Q: What surface does this minibinder cover on YceD, the large ribosomal RNA subunit accumulation protein?

Target sequence: MSEYLKSTDYVNAYDLARDRRVISGKVRLTDMPRLREEICPTDAECVFEIKGMTAKKGWPGAVMTLAAKVPLICNHCGKPMEFPIESDVLFRFARDEKEADSIPIDDEDDTEVVVGSEKLNLMEWIEEEILLSLPYVPVHDYACKSDIEAPKQEEPKKENPFAKLKDLQGLRKN

Starting binder: MTGRELLEAVAYLLRRYSKRKARQLEEVFEQFPDLDDEEIEIVLEEFYERYVARSDRMPKRYRRAFEELFEEFRRERRR

A: It covers a largely acidic stretch of the target, including Glu37, Glu38, Asp101, Asp107, Glu112, Glu128 and Glu129, along with nonpolar side chains such as Ile105, Leu132, Tyr136 and Leu165. All structures and outcomes here are computed from models of the interface, not measured.

Q: What happens to predicted binding in the first trial, K19R with Y62L?

A: It likely stays put, so the starting design remains the current lead. Binder Lys19 gives up target Ile105, Asp107, Thr111 and Glu112, and the arginine pairs with Asp110 instead. Leu62 loses the tyrosine's hydrogen bond to target Asp101. New contacts elsewhere may compensate.

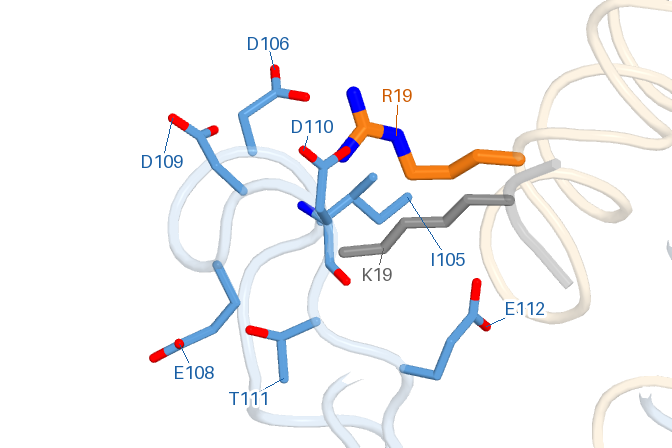
K19R near target Ile105, Asp110 and Glu112, with the old side chain gray, the new one orange and target residues blue. Here and below, any dashes link polar atoms that lie close in one sampled model; a bond that most other predictions lack is treated as absent in the text.

Q: How does R20E with R50L fare against the current lead?

A: It is predicted to fare far worse, with no reliable placement on the target. Binder Arg20 forms salt bridges with target Glu112 and Glu129, which would probably repel a glutamate. Binder Arg50 only grazes target Glu38 and Tyr136, but its swap may contribute too.

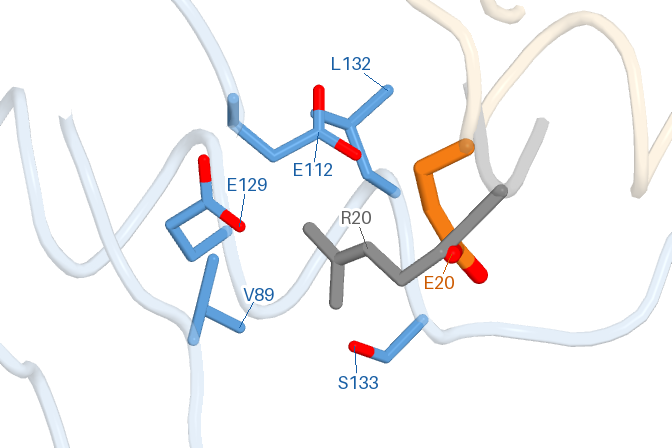
R20E, laid onto the earlier design's pose, near target Glu112 and Glu129.

Q: True or false: L25F with E46Y would outperform the current lead.

A: False, it is expected to underperform badly, and its binding position is uncertain. Neither binder Leu25 nor Glu46 has a steady target contact to lose, so the contacts leave this unexplained.

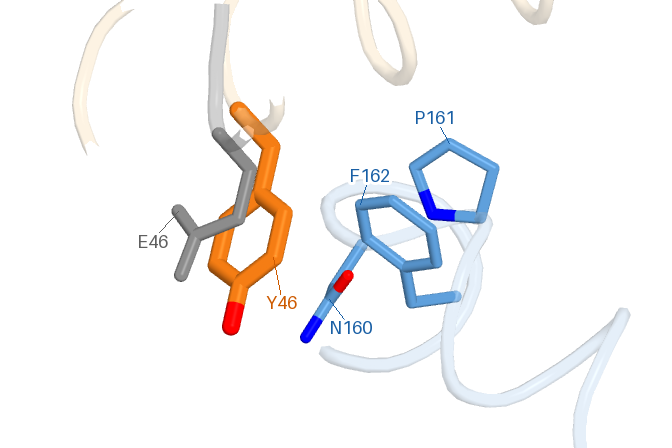
E46Y near target Asn160, Pro161 and Phe162.

Q: What does F32Y do to predicted binding?

A: It likely goes up, making this the current lead. In a binder loop, Phe32 rests on target Leu165, whereas the tyrosine lies against Lys158, Pro161 and Phe162. Binder Val28 and Leu35 also reach Phe162, and binder Asp36 pairs with target Lys166. The gain may come from broader packing in this region.

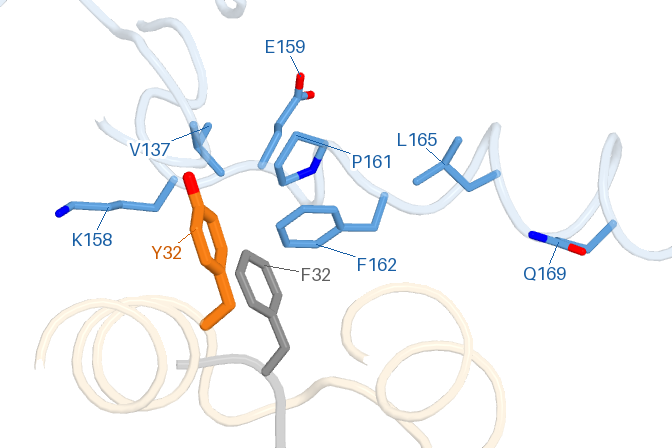
F32Y near target Lys158, Pro161, Phe162 and Leu165.

Q: How does R20I compare?

A: Far worse in the prediction, which cannot settle on a pose. In the current lead, binder Arg20 pairs with target Glu129 and hydrogen bonds to Ser133. Isoleucine can do neither, which suggests that this acidic spot needs a long, positive side chain.

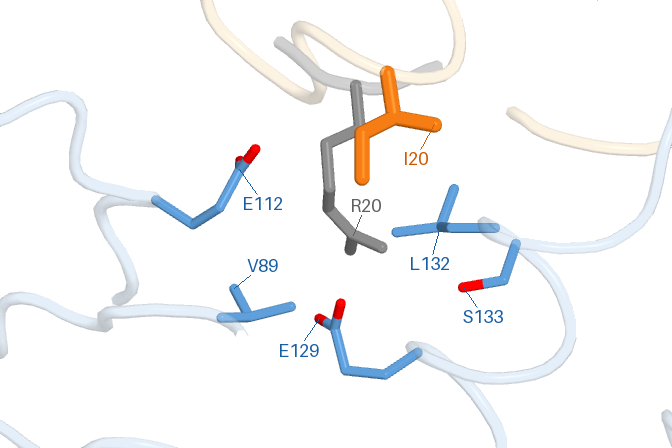
R20I near target Glu112, Glu129 and Ser133.

Q: True or false: K19H with K21H would beat the current lead.

A: False, it is predicted to fall far behind, without a dependable docking position. On the binder's second helix, Lys19 pairs with target Asp107 and Lys21 hydrogen bonds to the backbone of target Leu132 and Leu134. Shorter, mostly neutral histidines may not sustain these links, though either swap could be responsible.

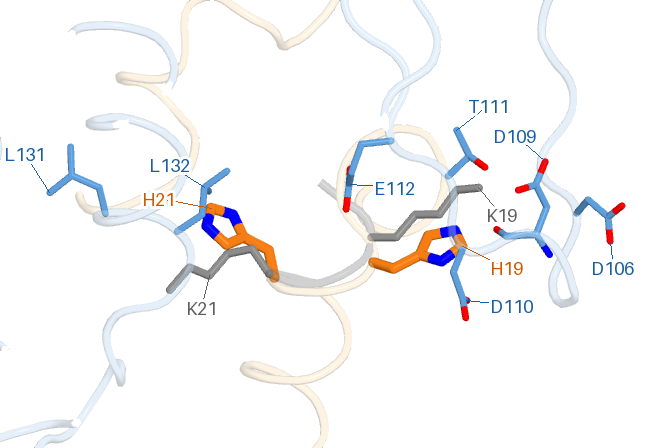
K19H and K21H near target Asp110, Glu112 and Leu132.

Q: What happens to predicted binding with Q31I?

A: It likely goes down, and Gln31 stays. This position on the binder's second helix only brushes target Lys158 with either side chain, so the contacts offer no clear reason.

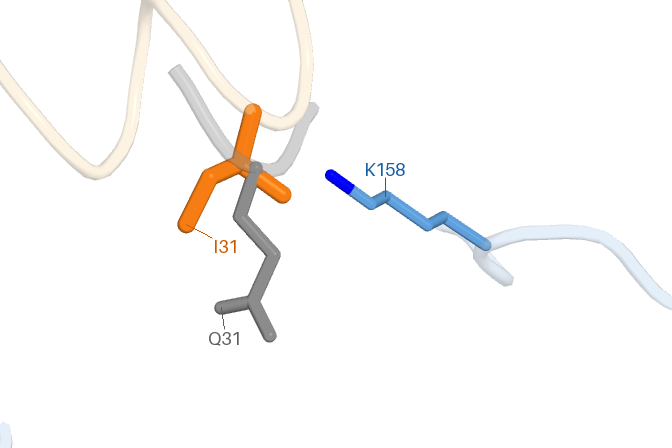
Q31I near target Lys158.

Q: How does F47W fare?

A: About equally in the prediction, so the current lead stands. From the binder's third helix, both rings lie against target Tyr136. The larger one brings no new partner, and binder Val28 loses touch with target Phe162.

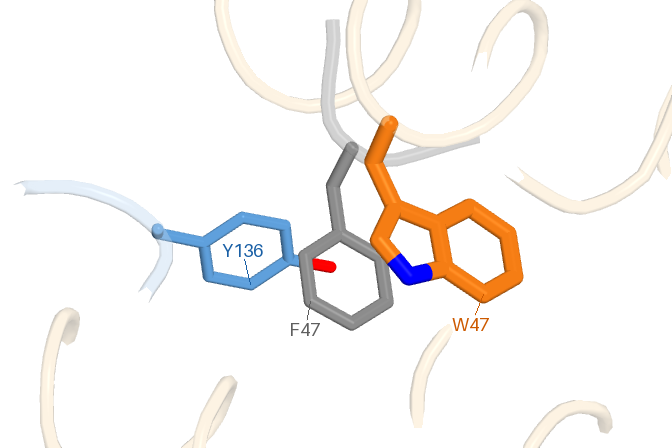
F47W near target Tyr136.

Q: True or false: R16Q with Q31I would outperform the current lead.

A: False, it is expected to underperform. On the binder's first helix, Gln16 keeps the arginine's contact with target Ile105 but loses its hydrogen bond to the Ile103 backbone. Binder Ile31 now leans on target Lys158. Since Q31I alone is already unfavorable, R16Q cannot be singled out.

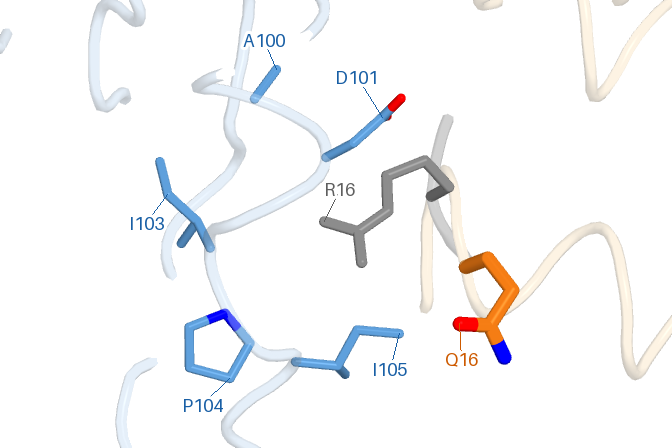
R16Q near target Asp101, Ile103 and Ile105.

Q: What happens to predicted binding with Y12H and R20Q?

A: It likely drops sharply. Binder Tyr12 sits against target Ile105, which histidine hardly reaches. Binder Gln20 makes a backbone hydrogen bond to target Glu112 but loses the arginine's links to Glu129 and Ser133. That fits a need for positive charge here, although Y12H may share the cost.

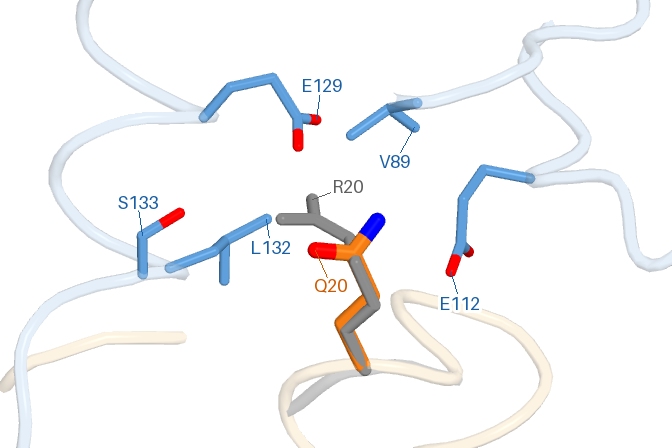
R20Q near target Glu112, Glu129 and Ser133.

Q: How does S18Q with K21S compare with the current lead?

A: It is predicted to fare better, and both swaps carry forward. Both binder positions loosen their contact with target Leu132, and Lys21's hydrogen bonds to the target backbone disappear. However, the binder shifts: its Tyr17 trades target Glu128 and Leu132 for Ala100 and Asp101, and its Tyr32 reaches target Val137. The new seating may explain the gain, which cannot be assigned to either swap.

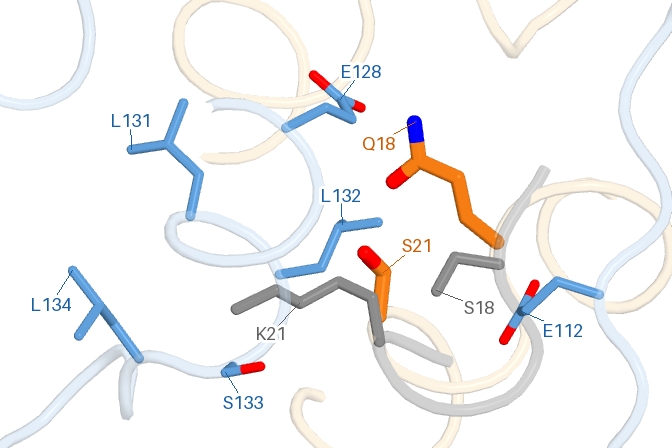
S18Q and K21S near target Glu128, Leu132 and Leu134.

Q: True or false: Y32V would outperform this new lead.

A: False, it would underperform in the model. Binder Tyr32 spans target Val137 and Phe162, while valine reaches only Phe162. The binder's third helix also loses contacts with target Asn160 and Pro161. A small, branched side chain seems too short here.

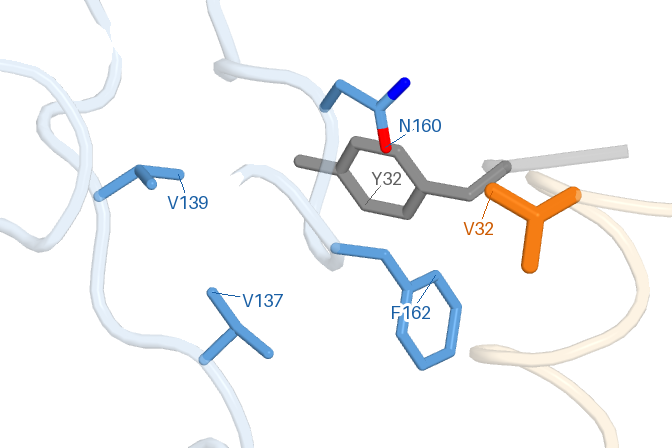
Y32V near target Val137 and Phe162.

Q: What does R16E do to predicted binding?

A: It likely falls steeply, and no trustworthy pose emerges. Binder Arg16 hydrogen bonds to the backbone of target Asp101 and Ile103 and lies against Ile105. Glutamate cannot donate those bonds and, in this lead's seating, would probably face the like charge of Asp101.

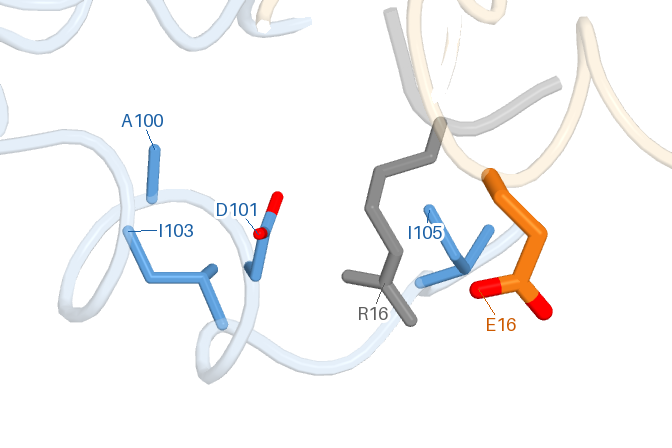
R16E near target Asp101, Ile103 and Ile105.

Q: How does P59D fare?

A: Far worse, by prediction. Both side chains at this binder loop position touch target Glu97, so aspartate puts one acid beside another. Repulsion, or the loss of proline's stiffness, may be the cause. Binder Tyr17 also loses target Ala100 and Asp101.

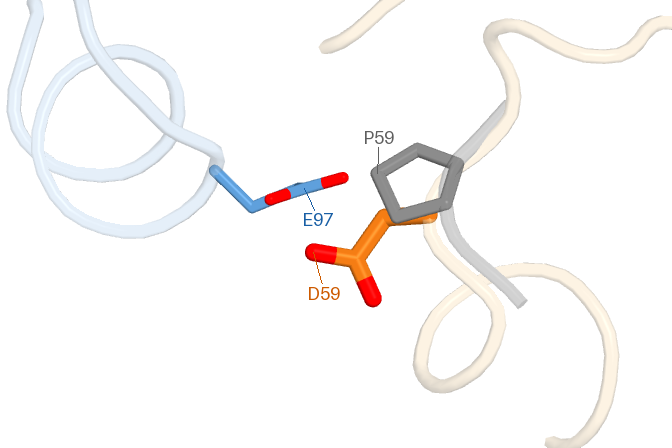
P59D near target Glu97.

Q: True or false: F47M would beat the current lead.

A: False, it is expected to trail. Binder Met47 still meets target Tyr136, but other contacts go, including binder Tyr51's hydrogen bond to target Glu38. A flexible chain may support this region less well than a flat ring.

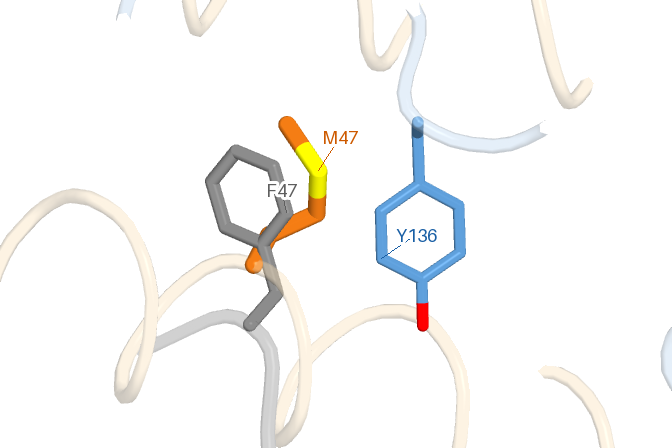
F47M near target Tyr136.

Q: What happens to predicted binding with F47Y?

A: It likely goes up, and this becomes the current lead. Binder Tyr47 keeps the ring contact with target Tyr136, and binder Leu35 gains target Pro161. The hydroxyl has no evident target partner, so its advantage over phenylalanine is unclear.

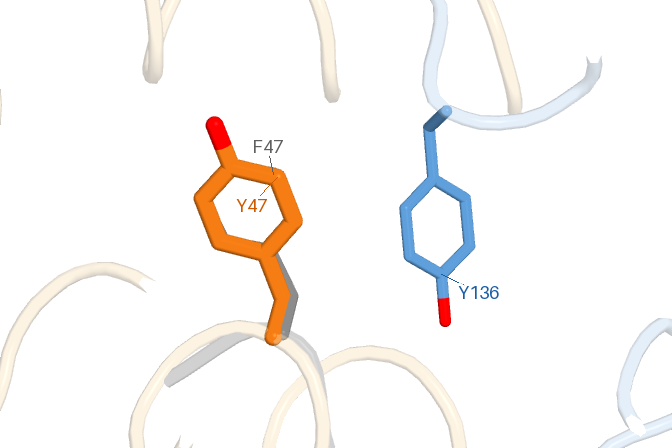
F47Y near target Tyr136.

Q: How does R16E with Y51R compare?

A: It is predicted to fare better, and both swaps are kept. Binder Tyr51 hydrogen bonds to target Glu38. Arginine makes that a salt bridge, still lies against Tyr136, and adds a hydrogen bond to the Leu131 backbone. Binder Glu16 gives up the arginine's backbone bonds and only skims target Ile105. The binder shifts, bringing its Gln18 and Arg20 into polar contacts with target Glu112. R16E alone scores poorly on an earlier lead, so this seating may be what accommodates it, but Y51R has no solo trial to establish its share.

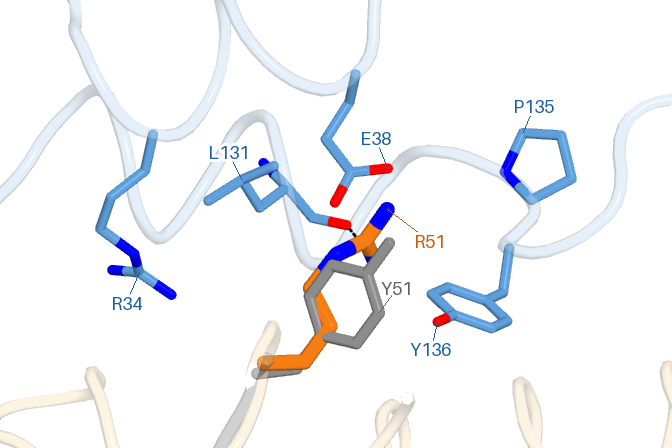
Y51R near target Glu38, Leu131 and Tyr136.

Q: True or false: E46D with R57Y would outperform the current lead.

A: False, it is predicted to underperform by a wide margin. Binder Glu46 pairs with target Arg172 and touches Leu168, whereas the shorter aspartate hydrogen bonds to Tyr136. Binder Tyr57 gains target Glu124 and Trp125 but loses the arginine's salt bridge to Glu129. The added packing apparently cannot make up for the lost charge pairs, though the two swaps cannot be separated.

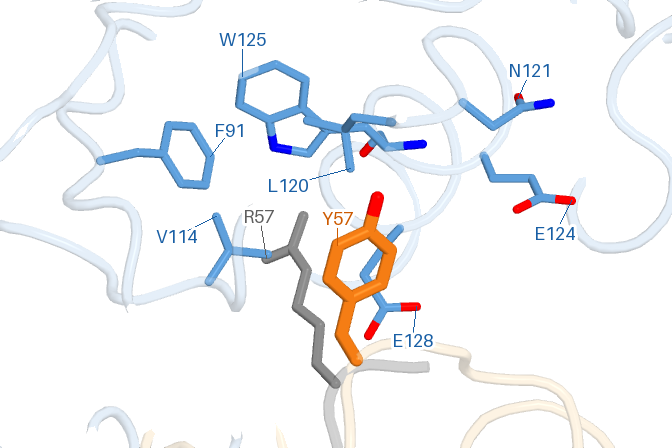
R57Y near target Val114, Glu124, Trp125 and Glu128.

Q: Which design comes out best overall?

A: The one carrying R16E, S18Q, K21S, F32Y, F47Y and Y51R. Its modelled interface is confident, and it is predicted to bind far better than the start.

Final binder: MTGRELLEAVAYLLREYQKRSARQLEEVFEQYPDLDDEEIEIVLEEYYERRVARSDRMPKRYRRAFEELFEEFRRERRR

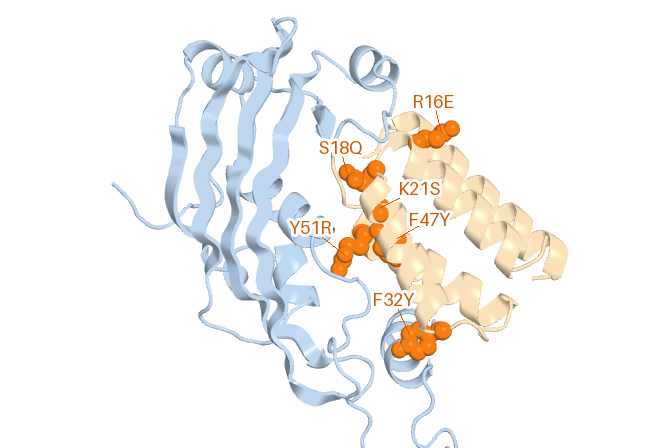
The final complex, with the target pale blue, the binder pale orange and side chains that differ from the start as orange spheres.

Q: What does this target want from a binder?

A: The predictions favor long, positive side chains facing its acids. The clearest case is binder Arg20, between target Glu112 and Glu129. The best design also pairs binder Lys19 with target Asp107, Arg50 and Arg51 with Glu38, and Arg57 with Glu129, while binder Glu46 meets the target's positive Arg172.

On the nonpolar surface, they favor aromatic rings, with tyrosine the best of those tried: binder Tyr32 against target Val137 and Pro161, and binder Tyr47 against target Tyr136.

They argue against removing the positive charge at binder position 20, putting an acid at 59, or using valine at 32, methionine at 47 or isoleucine at 31. Glutamate at binder position 16 does well only in the shifted pose that includes Tyr47 and Arg51, so a swap needs judging afresh whenever the binder's seating changes.